Designing a minibinder against a Duganella BPSL0067 family protein

A tryptophan in a loop is the landmark of this site on a BPSL0067 family protein from Duganella. Nearby lie strands bearing hydrophobic side chains and loops carrying arginines. A 70-residue minibinder meets this surface with two helices.

Target sequence: MEYRYKGSLAALENAAPVGDGGSVALVCHYAGAPATAVWRPGPRVLDALRVWPGTAIATFAAPTAGYTPMQGQCAALFLAAGPPDAEGRPSYIVILEQAPQQRIQPRIVRRYTPQQVKGLRLADCDNAEAYYLIR

Starting binder: DELKQLIKNVEYAIDFFKRRYEKAKELIKELGEENKEEIYEKHPSKEEYKKARDEFEKYYKELKEEYEKQ

Modelled complex:
Amino acid sequence: MEYRYKGSLAALENAAPVGDGGSVALVCHYAGAPATAVWRPGPRVLDALRVWPGTAIATFAAPTAGYTPMQGQCAALFLAAGPPDAEGRPSYIVILEQAPQQRIQPRIVRRYTPQQVKGLRLADCDNAEAYYLIR
Amino acid sequence: DELKQLIKNVEYAIDFFKRRYEKAKELIKELGEENKEEIYEKHPSKEEYKKARDEFEKYYKELKEEYEKQ
């Protein structure tokens, strides 16, 4: 079962954060996502045939892991995919996200290799490869 | 209507790509060429913008056709 915000995404840009201002509160409030304890990873966003604007997505440490509400993990609303690479996978994704003390904003999230993640000390939230649909 | 709102959200995505590309050009002018790599990490390049625009315009057309069948 997919969770999706069906209202205006444009109206969310620059809106005040909801709930505690954390990323989980965004998708629970707007997309109707349940409590994180029951989240499981659906398809990887970069490998999904089509992800509708407003779909709730989150990072998962592995395709078989549950969601861990800790630093470096997050949830967001999917906005768009970047142009496909040679294999047809999006080169990046665009998410609509919130954080405490910040307005709701869209952000480009690039793809990184495991070597780049380690070398740049990137969190899962900063790597498009780490995002899955929430199931 | 959910399909009508979905079409508007695709329009927003197209507008986002345009705005971020234009912002990247502005930031390069303002901050200098030495910041180009950092700026393009967070913004689309010209080629990325043009390709994304074309893909989203095809998607927009598909949704409009589906809406008109209702």

Every structure and outcome here comes from a computer prediction, with no laboratory measurement behind it. Each mutant is built on, and compared with, the current lead, initially the starting binder. Swaps are always in the binder, and the residues they touch belong to the target.

Mutant 1. Y12W and F16W enlarge two aromatics on the first helix. Tyr12 lies against Leu9, Ala10 and Leu79 and hydrogen-bonds to Glu13, while Phe16 covers Leu79, Val94, Pro106 and Ile108. Predicted affinity falls. Trp12 adds Pro106, but binder positions 13 and 16 both lose Leu79, so the paired indoles may fit this patch less well.

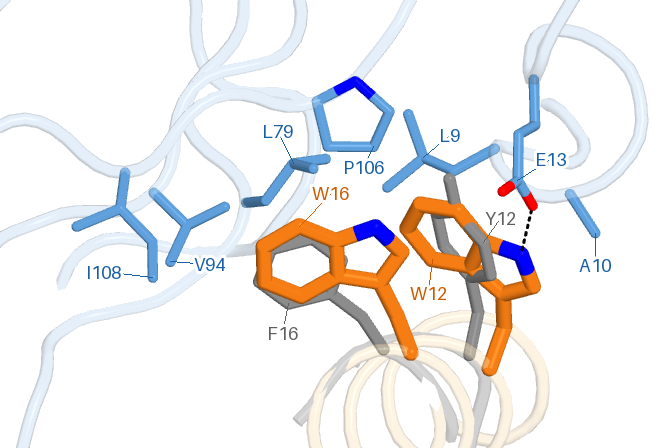
Y12W and F16W near target Glu13, Leu79, Val94 and Pro106, with old side chains gray, new ones orange and target residues blue. In every panel, a dashed line is a polar contact in that particular model; a bond that most other predictions lack is treated as absent in the text.

Mutant 2. A13I replaces an alanine resting on Leu79, while A24T and Y49H change residues without lasting target contacts. This is expected to be a much stronger binder, and it becomes the current lead. Ile13 reaches Pro53 and Ala80, plausibly filling hydrophobic space that a methyl group leaves empty. Thr24 and His49 make no persistent contacts, though their contribution cannot be separated out.

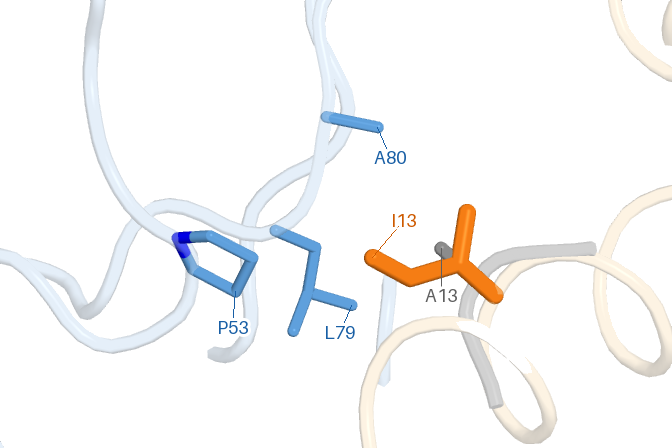
A13I beside target Pro53, Leu79 and Ala80.

Mutant 3. E2Y, E41Q and E48L remove three acids. Glu2 pairs with Lys6, Glu41 hydrogen-bonds to Arg110 and Tyr112, and Glu48 lies on Tyr92 while pairing with Arg110. The modelled interaction gets much weaker. The binder shifts, with Tyr2 against Arg50, Trp52 and Pro53, Leu48 on Ile108, and Gln41 detached. Losing salt bridges at both ends of the site may unsettle the pose.

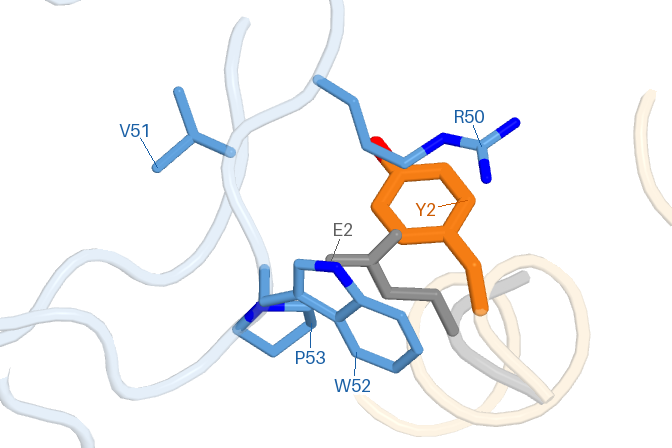
E2Y near target Arg50, Trp52 and Pro53, with the old binder laid onto the new pose.

Mutant 4. E2V, I13W and F16V alter the Lys6 salt bridge, the contact with Pro53 and Ala80, and the ring over Val94, Pro106 and Ile108, respectively. The combination is predicted to be highly deleterious. No reliable pose emerges, so contacts cannot explain the result, although tryptophan could be too bulky for position 13.

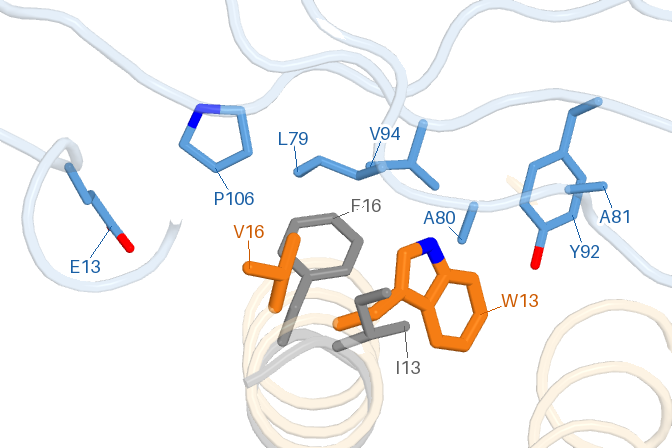
I13W and F16V with target Leu79, Ala80, Val94 and Pro106.

Mutant 5. L6E puts a charge where leucine leans on Trp52 and Pro53, and E41Y replaces the glutamate bonded to Arg110 and Tyr112. Predicted affinity drops sharply. Glu6 leaves its hydrophobic partners for a salt bridge with Arg4, and Tyr41 retains only the backbone bond to Arg110. An exposed ion pair is probably poor compensation for the lost nonpolar contact.

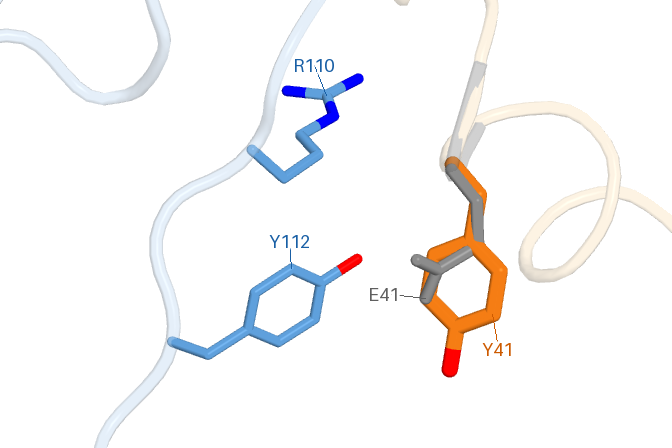
E41Y beside target Arg110 and Tyr112.

Mutant 6. E2D shortens the partner of Lys6, Y40L replaces a residue whose backbone bonds to Arg110, and E48K reverses the charge facing that arginine. A much weaker binder is expected. The pose moves, Asp2 turns to Arg4 and Trp52, and neither Leu40 nor Lys48 holds onto the target. Repulsion between Lys48 and Arg110 may contribute.

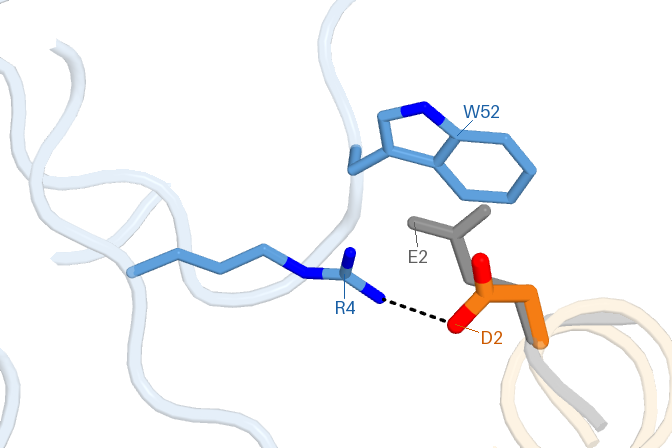
E2D near target Arg4 and Trp52, with the old binder laid onto the new pose.

Mutant 7. N9D changes the asparagine bonded to the backbone of Gly7 and Leu9, and F56Q removes a ring from Ala80. K42N and Y59L replace residues that only graze Ile108 and the Arg50/Trp52 pair, respectively. The set is predicted to be neutral, leaving the current lead in place. Asp9 keeps the Leu9 bond but loses Gly7, and Gln56 skims Ala80 and Ala81. The binder's Ile13 gains Leu79, which might offset such losses.

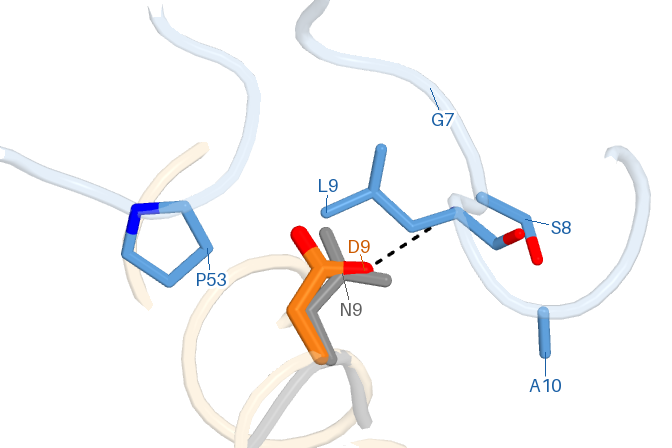
N9D beside target Gly7, Ser8 and Leu9.

Mutant 8. Y59L and Y60A trim adjacent tyrosines on the second helix. Tyr59 brushes Arg50 and Trp52, whereas Tyr60 has no regular partner on the target. Predicted affinity rises, and both swaps join the current lead. Leu59 only grazes Arg50 and Ala60 stays clear, so no new contact explains the gain. Smaller side chains may let the helices settle differently.

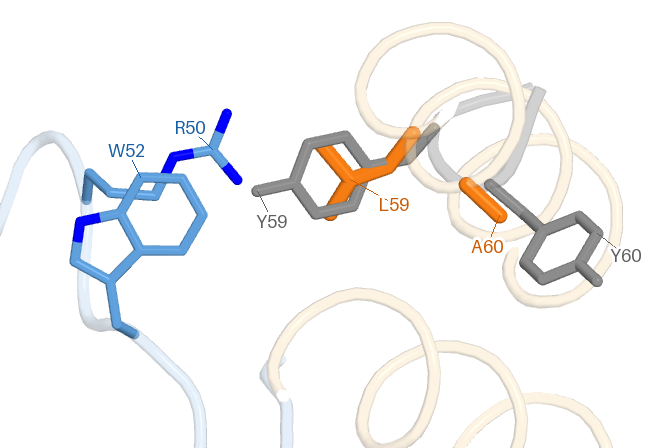
Y59L and Y60A near target Arg50 and Trp52.

Mutant 9. Q5R and R19T replace the glutamine on Gly7 and Ser8 and the arginine paired with Glu13. P44I and L59W change residues at the fringes of Ile108/Arg110 and Arg50, respectively. Together they are predicted to be very harmful. Ile44 meets Ile108, and Trp59 spreads across Arg50, Trp52 and Pro53. However, Arg5 scarcely reaches Lys6 and Thr19 loses the salt bridge, losses that may outweigh the added packing.

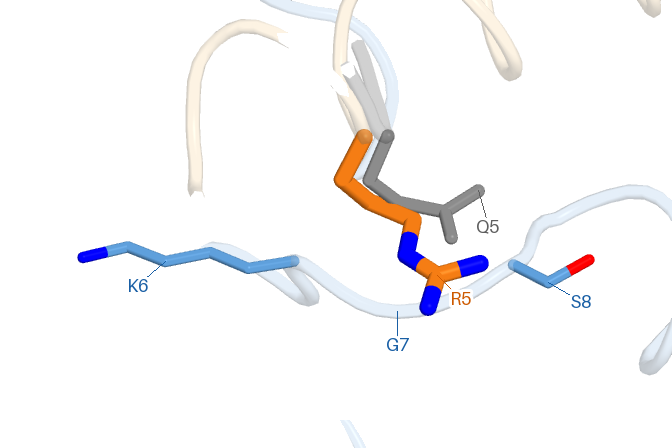
Q5R near target Lys6, Gly7 and Ser8.

Mutant 10. L6F changes the leucine on Trp52 and Pro53, and F16I the ring on Val94, Pro106 and Ile108. Y40F and H43I replace residues whose backbones bond to Arg110. The modelled interaction becomes far weaker. Phe6 keeps its partners and both backbone bonds survive, but Ile16 holds only Pro106, and the binder's Tyr12 loses Leu79. Altered seating of the first helix is a possible cause.

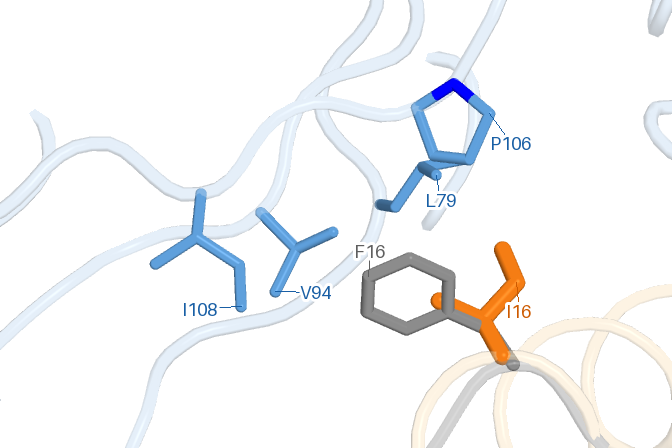
F16I among target Leu79, Val94, Pro106 and Ile108.

Mutant 11. F16M puts a flexible chain in place of the ring on Val94, Pro106 and Ile108, and E48D shortens the acid touching Tyr92 and Arg110. This mutant is expected to be a weaker binder. Met16 loses Ile108, while Asp48 preserves both partners. The contacts change little and leave the cause unclear, though a shorter acid could strain the salt bridge.

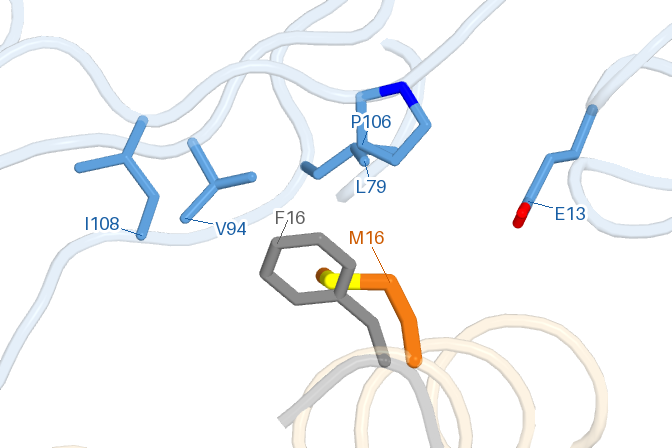
F16M near target Val94, Pro106 and Ile108.

Mutant 12. H43K, P44K and S45E rewrite a stretch of the second helix, where His43 bonds through its backbone to Arg110, Pro44 skims Ile108 and Arg110, and Ser45 has no firm contact. F56Y adds a hydroxyl to the ring on Ala80. The swaps are predicted to be beneficial, and all enter the current lead. Tyr56 keeps Ala80 and hydrogen-bonds to the Ala81 backbone. Neither lysine engages the target, Glu45 grazes Arg110, and binder residues 40 and 41 lose bonds to Arg110 and Tyr112. The new hydrogen bond may help, as may removing a proline from a helix.

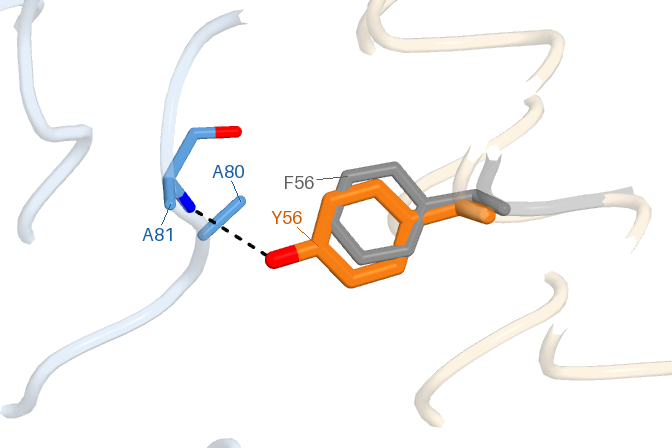
F56Y beside target Ala80 and Ala81.

Mutant 13. Q5I replaces the glutamine on Gly7 and Ser8. F16S and F17N remove two rings, one on Val94, Pro106 and Ile108, the other on Ala80, Tyr92 and Val94. Predicted affinity is about unchanged, and the current lead stays. Ile5 retains Gly7, Ser16 lets go, and Asn17 just reaches Tyr92. The contacts do not explain this tolerance, which cautions against blaming position 16 alone for earlier losses.

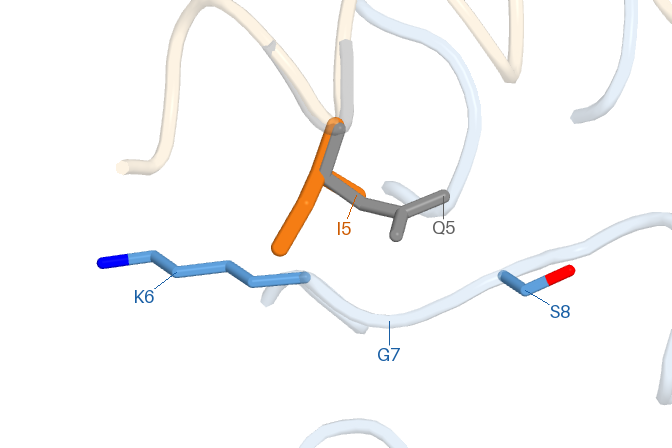
Q5I near target Lys6, Gly7 and Ser8.

Mutant 14. N9Y enlarges the asparagine bonded to Gly7 and Leu9, and H49Y replaces a histidine that now hydrogen-bonds to Tyr92. T24G changes a residue off the interface, and E45N one grazing Arg110. Predicted affinity falls steeply. Tyr9 bonds to the backbone of Tyr5, Lys6 and Gly7, Tyr49 rests on Tyr92 and Ile108, and Asn45 bonds to Arg110. Yet the binder's Glu2 loses Lys6. The larger residue 9 may displace its neighbours, and glycine may loosen the helix.

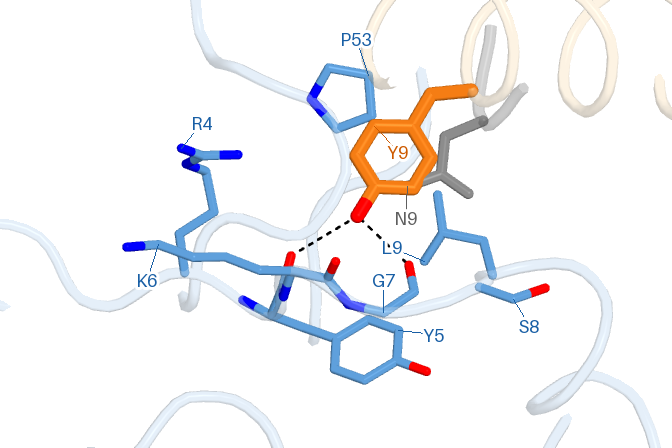
N9Y beside target Tyr5, Lys6, Gly7, Leu9 and Pro53.

Mutant 15. I13Q makes the residue on Pro53, Leu79 and Ala80 polar, and E48F removes the acid paired with Arg110. K51D and L59F change residues lying on Pro83 and Arg50/Trp52, respectively. The modelled interaction weakens. Gln13 keeps Pro53 and bonds to the Leu79 backbone, Phe48 sits on Pro83 and Tyr92, and the other two retain their partners. The missing salt bridge and thinner packing at position 13 are plausible costs.

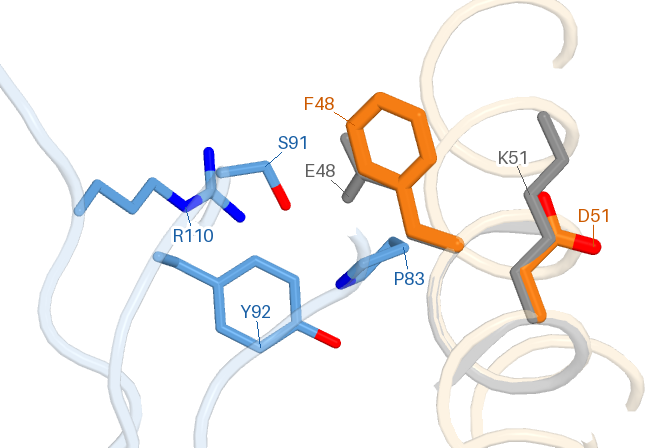
E48F and K51D near target Pro83, Tyr92 and Arg110.

Mutant 16. I13K introduces a charge at the contact with Pro53, Leu79 and Ala80. E48L removes the partner of Arg110, and L59Q replaces the leucine on Arg50 and Trp52. These swaps are predicted to be strongly deleterious. The binder adopts a different pose, with Lys13 disengaged, Leu48 on Tyr92 and Ile108, and Gln59 skimming Pro84. The cost of burying a lysine could help drive the move.

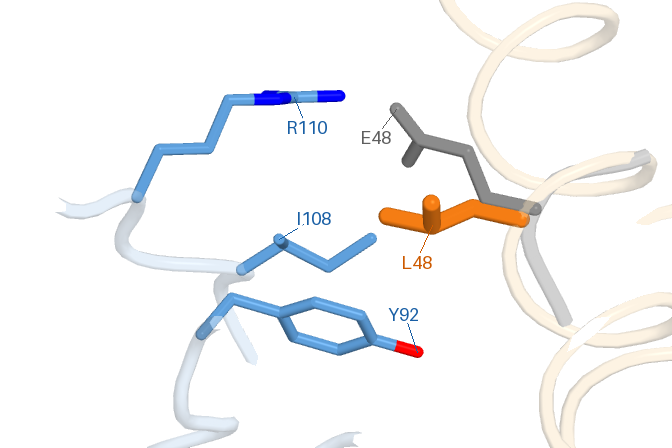
E48L near target Tyr92, Ile108 and Arg110, with the old binder laid onto the new pose.

Mutant 17. Y12E removes the ring that spans Leu9, Ala10 and Leu79 and bonds to Glu13. H49L replaces the histidine bonded to Tyr92, and L59W enlarges the residue on Arg50 and Trp52. A weaker binder is expected. Glu12 bonds to Ser8 and the Leu9 backbone but abandons Leu79 and Glu13, Leu49 hardly reaches Tyr92, and Trp59 adds Pro53. An acid probably suits this partly hydrophobic, partly acidic patch poorly.

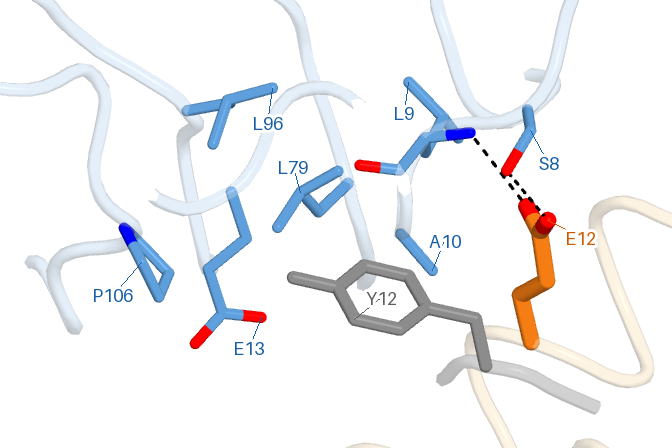
Y12E near target Ser8, Leu9, Glu13 and Leu79.

Mutant 18. K43Y, K50E and A60Y change residues with no lasting target contact, and E45N changes one at the edge of Arg110. Predicted affinity is much lower. Tyr43 brushes Ile108 and the other three stay clear. The binder's Glu48 loses Pro83, Tyr92 and Arg110, with its Glu41 taking over the salt bridge. The effect looks indirect, perhaps through repositioning of the second helix.

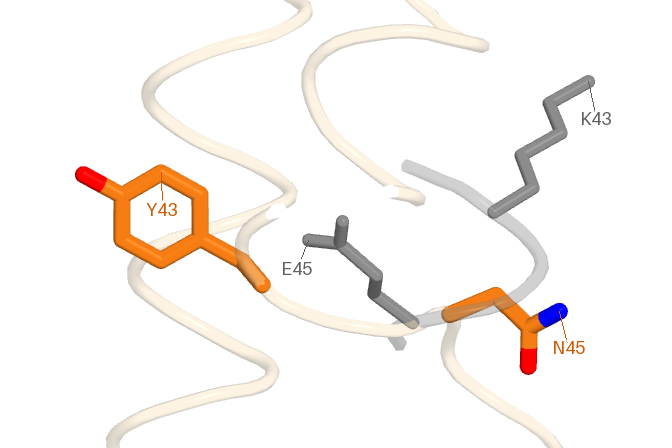
K43Y and E45N, with the old binder laid onto the new pose and no target residue close enough to draw.

The best design overall is mutant 12, which carries A13I, A24T, H43K, P44K, S45E, Y49H, F56Y, Y59L and Y60A. It is expected to be a much stronger binder than the start, and its interface is modelled with confidence.

Final binder: DELKQLIKNVEYIIDFFKRRYEKTKELIKELGEENKEEIYEKKKEKEEHKKARDEYEKLAKELKEEYEKQ

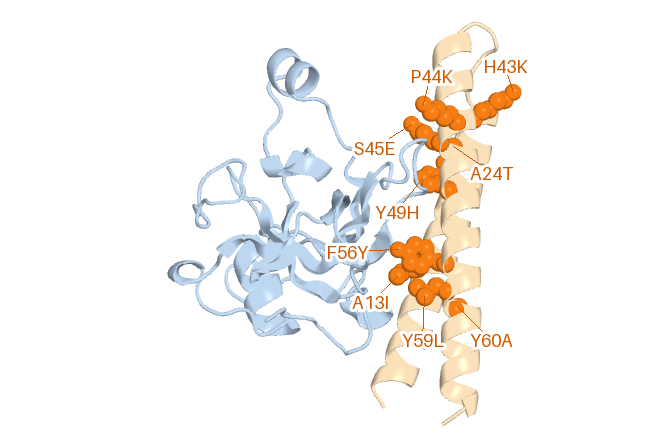
The final complex, with the target pale blue, the binder pale orange and side chains that differ from the start as orange spheres.

Because every mutant combines swaps, the preferences at individual positions remain inferences. On the first helix, the predictions favor a medium-sized hydrophobic residue, isoleucine, at position 13 against Pro53, Leu79 and Ala80. They also favor leucine at 6 on Trp52, tyrosine at 12 reaching Leu79 and Glu13, and a small polar residue at 9 for the loop backbone. The binder's Glu2 and Arg19 complement the target's Lys6 and Glu13. Its Phe16 and Phe17 cover the strands, but appear dispensable in at least one combination.

On the second helix, the predictions favor glutamate at 48 facing Arg110, since every mutant replacing it has lower predicted affinity. The best design also has histidine at 49 bonded to Tyr92, tyrosine at 56 bonded to the Ala81 backbone, and the compact pairing of leucine at 59 with alanine at 60. The changes to avoid are charges at 6 or 13, loss of the acid at 48, and large rings at 9, 13 or 59, where extra bulk never accompanies a predicted gain.